Side-chain swaps in a minibinder for a PilZ domain protein

Target, a PilZ domain-containing protein from Chloroflexota (possibly just one domain of it): MTERRVESRKKLMAFTTVRDKSQGALLGYLGNLTFHGLLVIGEKPLDVNARYTLQLDFPDALPDAHTRQMIIEARVARCIPDPENPREYNIGFEFLHVTQAQTNLIQSLLERYHFRYQD

Starting minibinder, 89 residues: MSEEEIEKLSDEELAELYRKHLEEIKELVKELEEAAGDDPEVQELIEYGKPGENFIRNQLEKGEFHGALDIRAIRKALKALEKKLEELQ

Predicted complex (target, then binder):
Amino acid sequence: MTERRVESRKKLMAFTTVRDKSQGALLGYLGNLTFHGLLVIGEKPLDVNARYTLQLDFPDALPDAHTRQMIIEARVARCIPDPENPREYNIGFEFLHVTQAQTNLIQSLLERYHFRYQD
Amino acid sequence: MSEEEIEKLSDEELAELYRKHLEEIKELVKELEEAAGDDPEVQELIEYGKPGENFIRNQLEKGEFHGALDIRAIRKALKALEKKLEELQ
């Protein structure tokens, strides 16, 4: 075990829902996050290139307590059936426009959390 | 109960399943805390279970049941907690 792991252990990001903000419909759960996009684990396929205003709802308050949500515009970059779970789809989103505030929020999340899915 | 059976549950039956899983997560977190609460690896699993409790409570309060998708996520957490508890005993 390294000194960094003991002092900077990241929590597993879990139970964060991702919704289509315009319709309020659940798209799935957050599986991964980067500065350029995110992965949703959902039950329904989405059309590649379709655009969404995504609402992420976190189960716990974020570090500075200003929000439990992130709202960000994205397009579906890929939608692939999960090979090990046929009722799930791995839906990759690419962010359309990332503000400085959103970049700072993503940075804060990536410093505190790791994710179950890699991409 | 299979995911197909879960999809057939009424809202009230589904809420009862959520309450059952909430109690299961709470008990596993408690047992992990008692067995090795100071262990950083165990703390990571407790930090997985506690957001699950909050999630289930929120869904029950809102009445927003996503059926098998929710249960699948909850069961992944339960399995991880159970596995670690077995390793400690």

The target site combines strand residues, including Arg19, Leu26 and Tyr29, with loop residues such as Lys11, Leu12, Phe15, Glu43, Asp60, Glu88 and Arg116. The binder meets it mainly through helices 3 and 4 and the loop between them. Every complex here is modeled, so each binding outcome is a prediction rather than a measurement.

1. Problem: How does E47R+N54D, in the binder's helix 3, compare with the starting design? Solution: It underperforms badly in silico. Glu47 originally forms a salt bridge with target Lys11, and Asn54 hydrogen-bonds to target Asp60, but the variant cannot be placed reliably. Both swaps could bring like charges together, and their effects cannot be separated here.

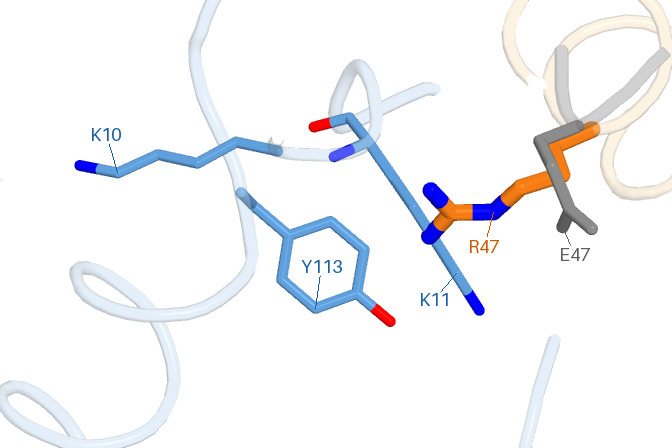
E47R, with the variant laid onto the earlier pose, near target Lys10, Lys11 and Tyr113 (old side chain gray, new orange, target residues blue). Only one of the repeated predictions is pictured each time, with dashes for its possible hydrogen bonds; the text counts only contacts that most of the models share.

2. Problem: What does A73R do in helix 4? Solution: It is predicted to be beneficial and becomes the current lead. Ala73 rests against target Phe15, whereas arginine lies against target Tyr29 and forms a salt bridge with target Glu88. Its long, positively tipped side chain probably suits an aromatic surface bordered by an acid.

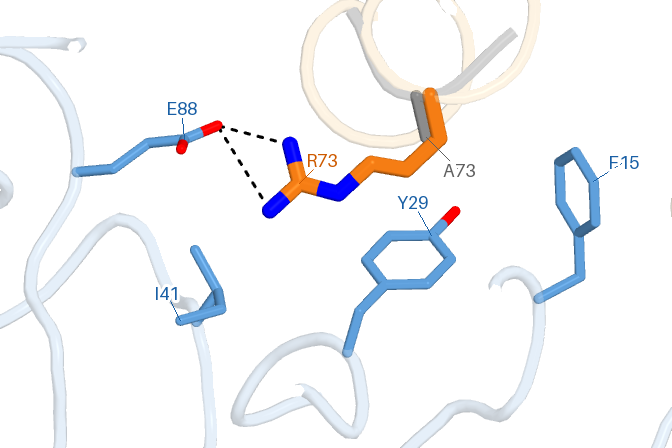
A73R with target Phe15, Tyr29, Ile41 and Glu88.

3. Problem: How does Y48L fare in helix 3? Solution: The variant is far less likely to bind, by the model. Tyr48 covers target Leu12, Ala14 and Phe15 and hydrogen-bonds to target Arg116. Leucine only grazes the first three and cannot make that bond, suggesting that hydrophobicity is insufficient without reach.

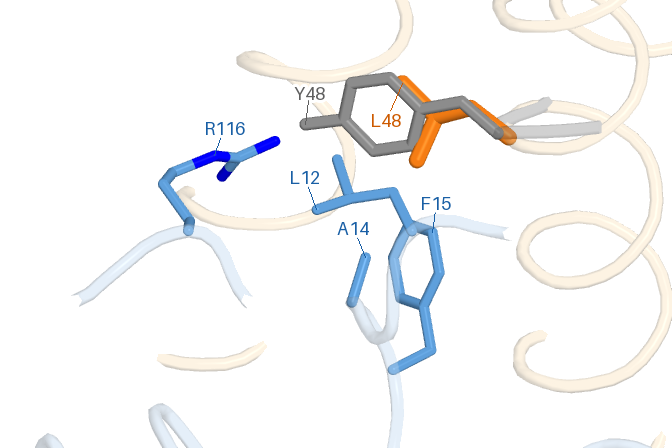
Y48L with target Leu12, Ala14, Phe15 and Arg116.

4. Problem: What follows from P51S, also in helix 3? Solution: The variant outperforms in silico and is carried forward. Both residues only brush the target around Phe15, Pro59 and Asp60, so direct contacts explain little. Nearby, binder Glu44 gains a hydrogen bond to target Ser8, Tyr48 shifts from target Leu12 to Lys11, and Glu47 leaves Lys11. Removing a proline may let the helix settle more comfortably.

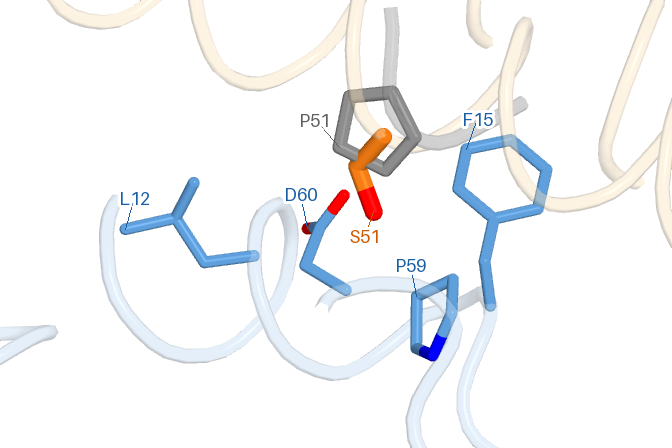
P51S with target Leu12, Phe15, Pro59 and Asp60.

5. Problem: How does Y48M compare with the current lead? Solution: The swap is predicted to be deleterious. Tyr48 now lies against target Lys11 and Phe15, while methionine contacts Leu12 and Phe15. A flexible chain probably substitutes poorly for a broad, rigid ring.

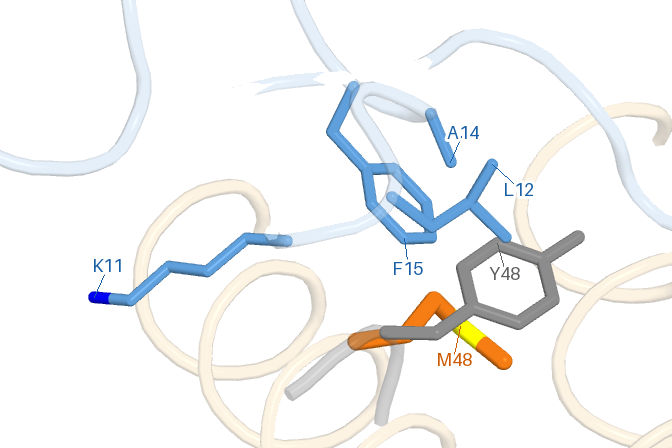
Y48M with target Lys11, Leu12, Ala14 and Phe15.

6. Problem: What happens with H66I, in the loop between helices 3 and 4? Solution: The model makes this variant much less likely to bind. Both side chains contact target Leu26, but the binder shifts, losing its Glu44 bond to target Ser8 and its Tyr48 contact with target Lys11. The local contacts do not explain this, though histidine's flat, polar ring may help position the loop.

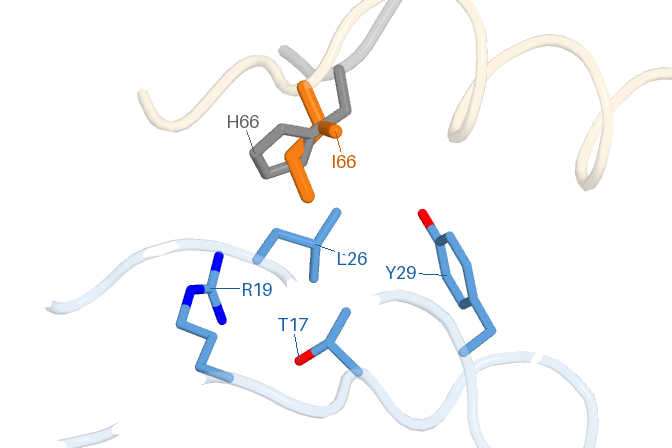
H66I with target Thr17, Arg19, Leu26 and Tyr29.

7. Problem: What is the effect of Y48H+K62Q, both in helix 3? Solution: The pair underperforms in silico. His48 keeps target Phe15 but loses Lys11, while Gln62 removes a positive charge near target Arg19 and makes no lasting contact. The smaller ring at 48 is a plausible cause, although neither swap is tested alone.

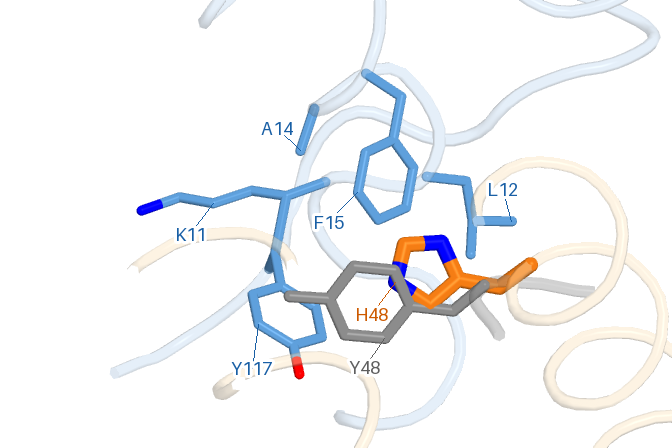
Y48H with target Lys11, Leu12, Ala14, Phe15 and Tyr117.

8. Problem: Where does F55I, in helix 3, leave the design? Solution: It is less likely to bind, by the model. Phe55 spans target Phe15 and Tyr29, while isoleucine reaches only Phe15, and neighboring binder Asn54 loses contact with target Pro59. A flat ring seems to fit this aromatic patch better than a branched chain.

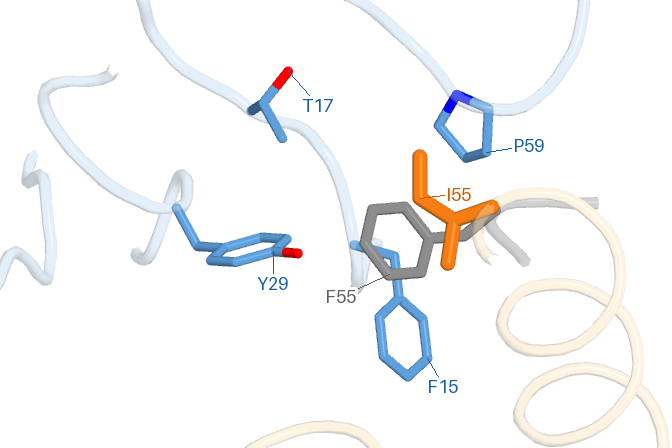
F55I with target Phe15, Thr17, Tyr29 and Pro59.

9. Problem: How does helix 3 respond to E47N+F55P? Solution: The combination is predicted to be strongly deleterious. In the current lead, Glu47 contacts target Arg116 and Phe55 contacts target Phe15 and Tyr29, but the variant yields no dependable pose. Proline removes the ring and could distort the helix, though Asn47 may also contribute.

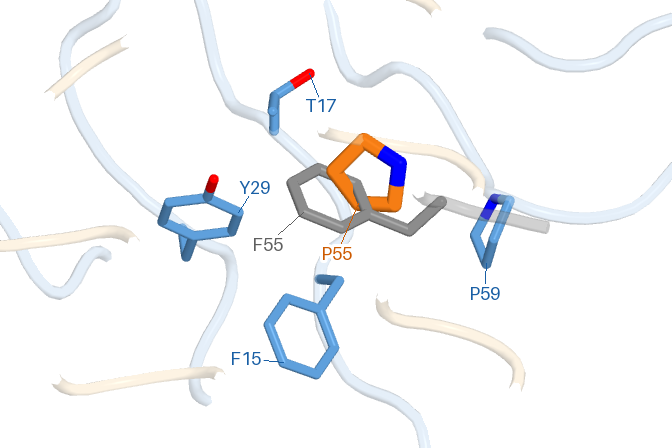
F55P with target Phe15, Thr17, Tyr29 and Pro59.

10. Problem: What does E47A do? Solution: It is predicted to be neutral, and the current lead stays. Glutamate's contact with target Arg116 gives way to a faint touch on target Leu12. Glu47 therefore appears to contribute little at this stage.

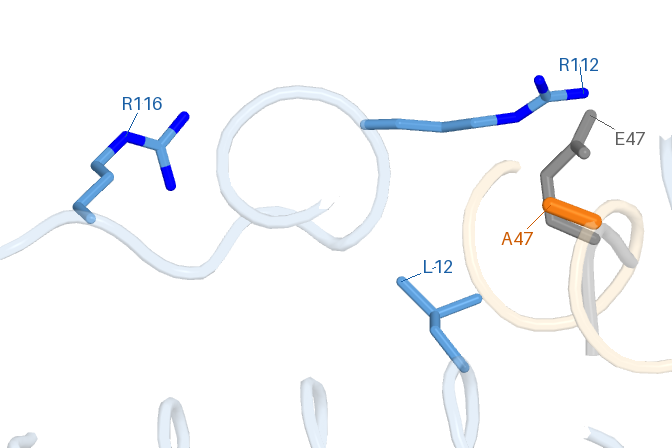
E47A with target Leu12, Arg112 and Arg116.

11. Problem: How does F55S+E64T, in helix 3 and the following loop, perform? Solution: In silico, it underperforms. Ser55 keeps target Phe15 but not Tyr29, Thr64 gives up the salt bridge to target Arg19, and binder Ala77 loses Phe15. Either the missing ring or the missing charge could be responsible.

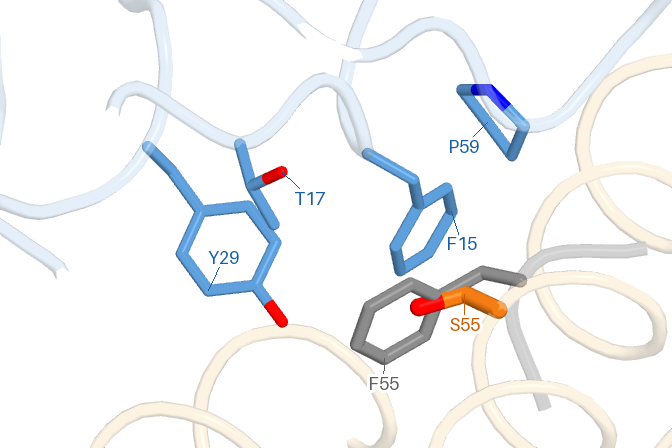
F55S with target Phe15, Thr17, Tyr29 and Pro59.

12. Problem: What comes of N58D in helix 3? Solution: The variant is less likely to bind, by the model. Asn58 only skims target Pro59 and Arg68, whereas aspartate forms a salt bridge with Arg68. The contacts do not account for the outcome, a reminder that an added ion pair guarantees nothing.

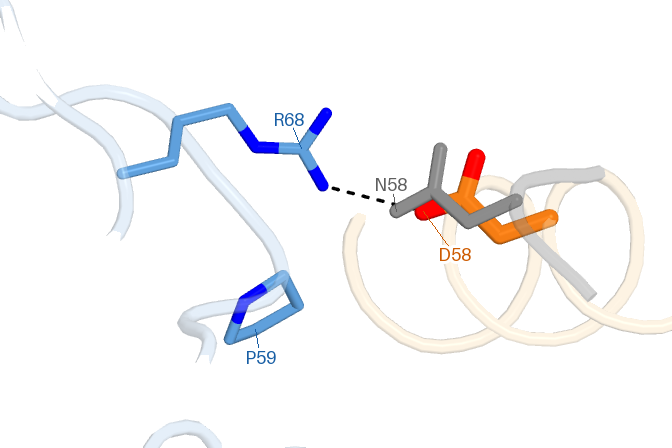
N58D with target Pro59 and Arg68.

13. Problem: How does L69G fare in helix 4? Solution: It outperforms in silico and becomes the current lead. Leu69 presses on target Tyr29 and Glu43, while glycine scarcely meets Tyr29. Binder Phe55 loses Tyr29, but the backbone of binder Asp70 gains a hydrogen bond to it, and Asn58 bonds to the backbone of target Pro59. Leucine's branched, nonpolar bulk may fit awkwardly beside charged Glu43.

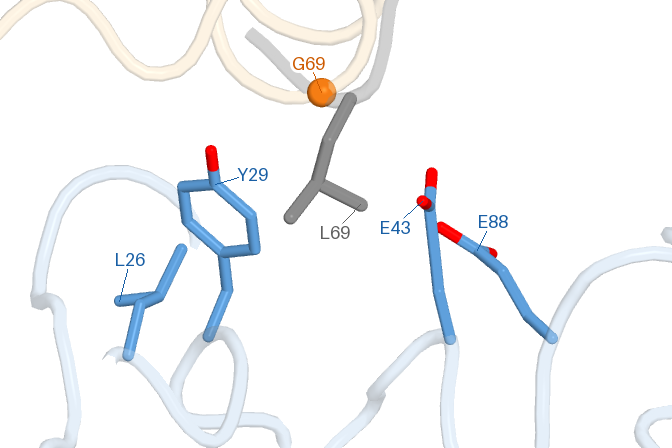
L69G with target Leu26, Tyr29, Glu43 and Glu88.

14. Problem: What does N54D do by itself? Solution: The prediction is strongly deleterious. Asn54 hydrogen-bonds to target Asp60, whereas aspartate holds no stable contact and the binder shifts. Replacing a hydrogen-bond donor with a negative charge probably repels Asp60, which could also explain the first variant.

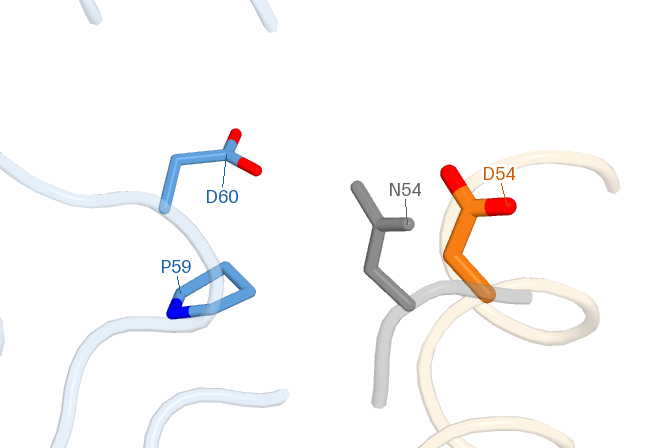
N54D with target Pro59 and Asp60.

15. Problem: What is the result of P40L+R72L, in helices 3 and 4? Solution: The pair is about as likely to bind as the current lead, by the model, and is not kept. Neither residue at 40 engages the target. Leu72 loses arginine's salt bridges to target Glu43 and Glu88, but also removes a like charge near target Arg87. These effects may offset each other, or P40L may compensate.

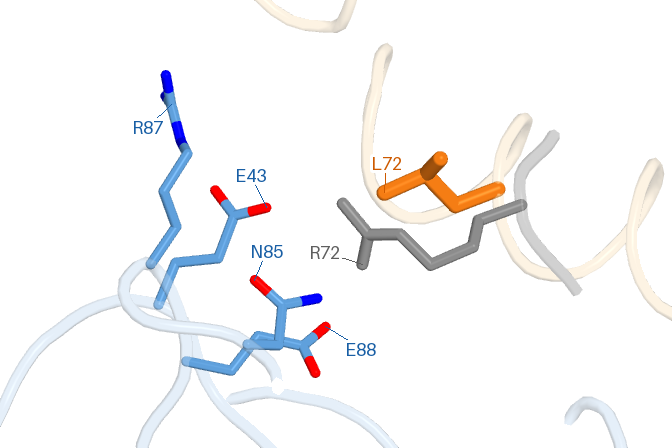
R72L with target Glu43, Asn85, Arg87 and Glu88.

16. Problem: How does E31K+G69Q, in helices 2 and 4, compare? Solution: It is predicted to be beneficial and is kept. Position 31 makes no lasting target contact either way. Gln69 restores packing against target Tyr29 and Glu43, and binder Lys62 no longer sits close to target Arg19. A polar amide may suit this spot better than leucine, but neither swap can claim the gain alone.

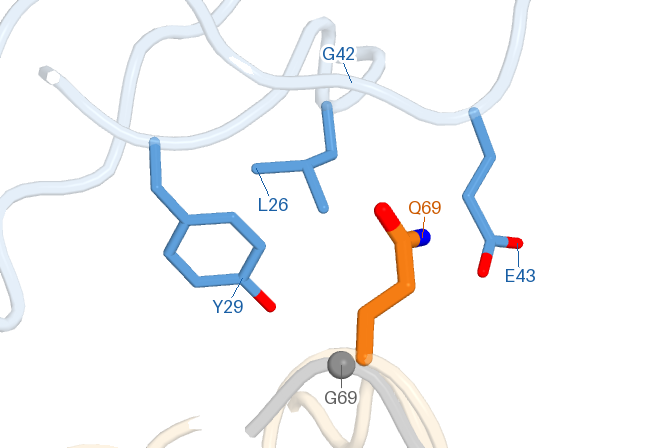
G69Q with target Leu26, Tyr29, Gly42 and Glu43.

This last variant is the best overall, carrying E31K+P51S+L69Q+A73R relative to the start. It is far more likely to bind, by the model, and its interface is predicted with confidence.

Final sequence: MSEEEIEKLSDEELAELYRKHLEEIKELVKKLEEAAGDDPEVQELIEYGKSGENFIRNQLEKGEFHGAQDIRRIRKALKALEKKLEELQ

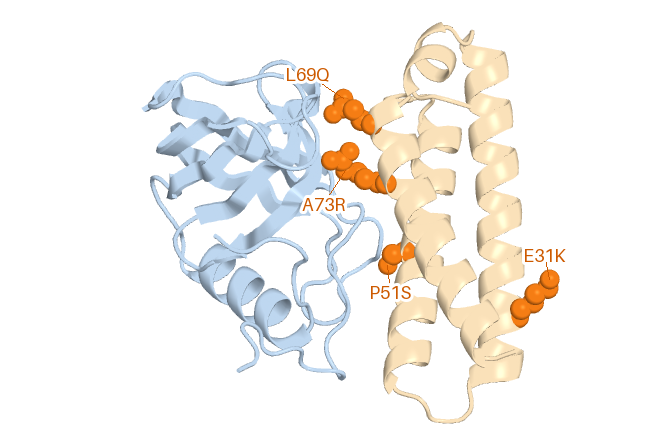
The final complex, with the target pale blue, the binder pale orange and side chains that differ from the start as orange spheres.

The predictions favor aromatic rings around target Phe15: binder Tyr48, which also reaches target Leu12, Ala14 and Arg116, and binder Phe55. Facing target Asp60, they favor neutral polar groups, with Asn54 and Ser51 both hydrogen-bonding to it in the final model. They also favor His66, which ends up against target Leu26 and bonded to Arg19, and Arg73, which links target Phe15, Tyr29 and Glu88. At binder position 69, glycine is preferred to leucine, and glutamine does better still when accompanied by Lys31.

Binder Glu47 appears dispensable, as does Arg72 in the one pairing tried, while the value of the Glu64 salt bridge is never isolated. The predictions argue against smaller or nonaromatic side chains at 48 and 55, aspartate at 54 or 58, isoleucine at 66, and proline at 51 and probably 55.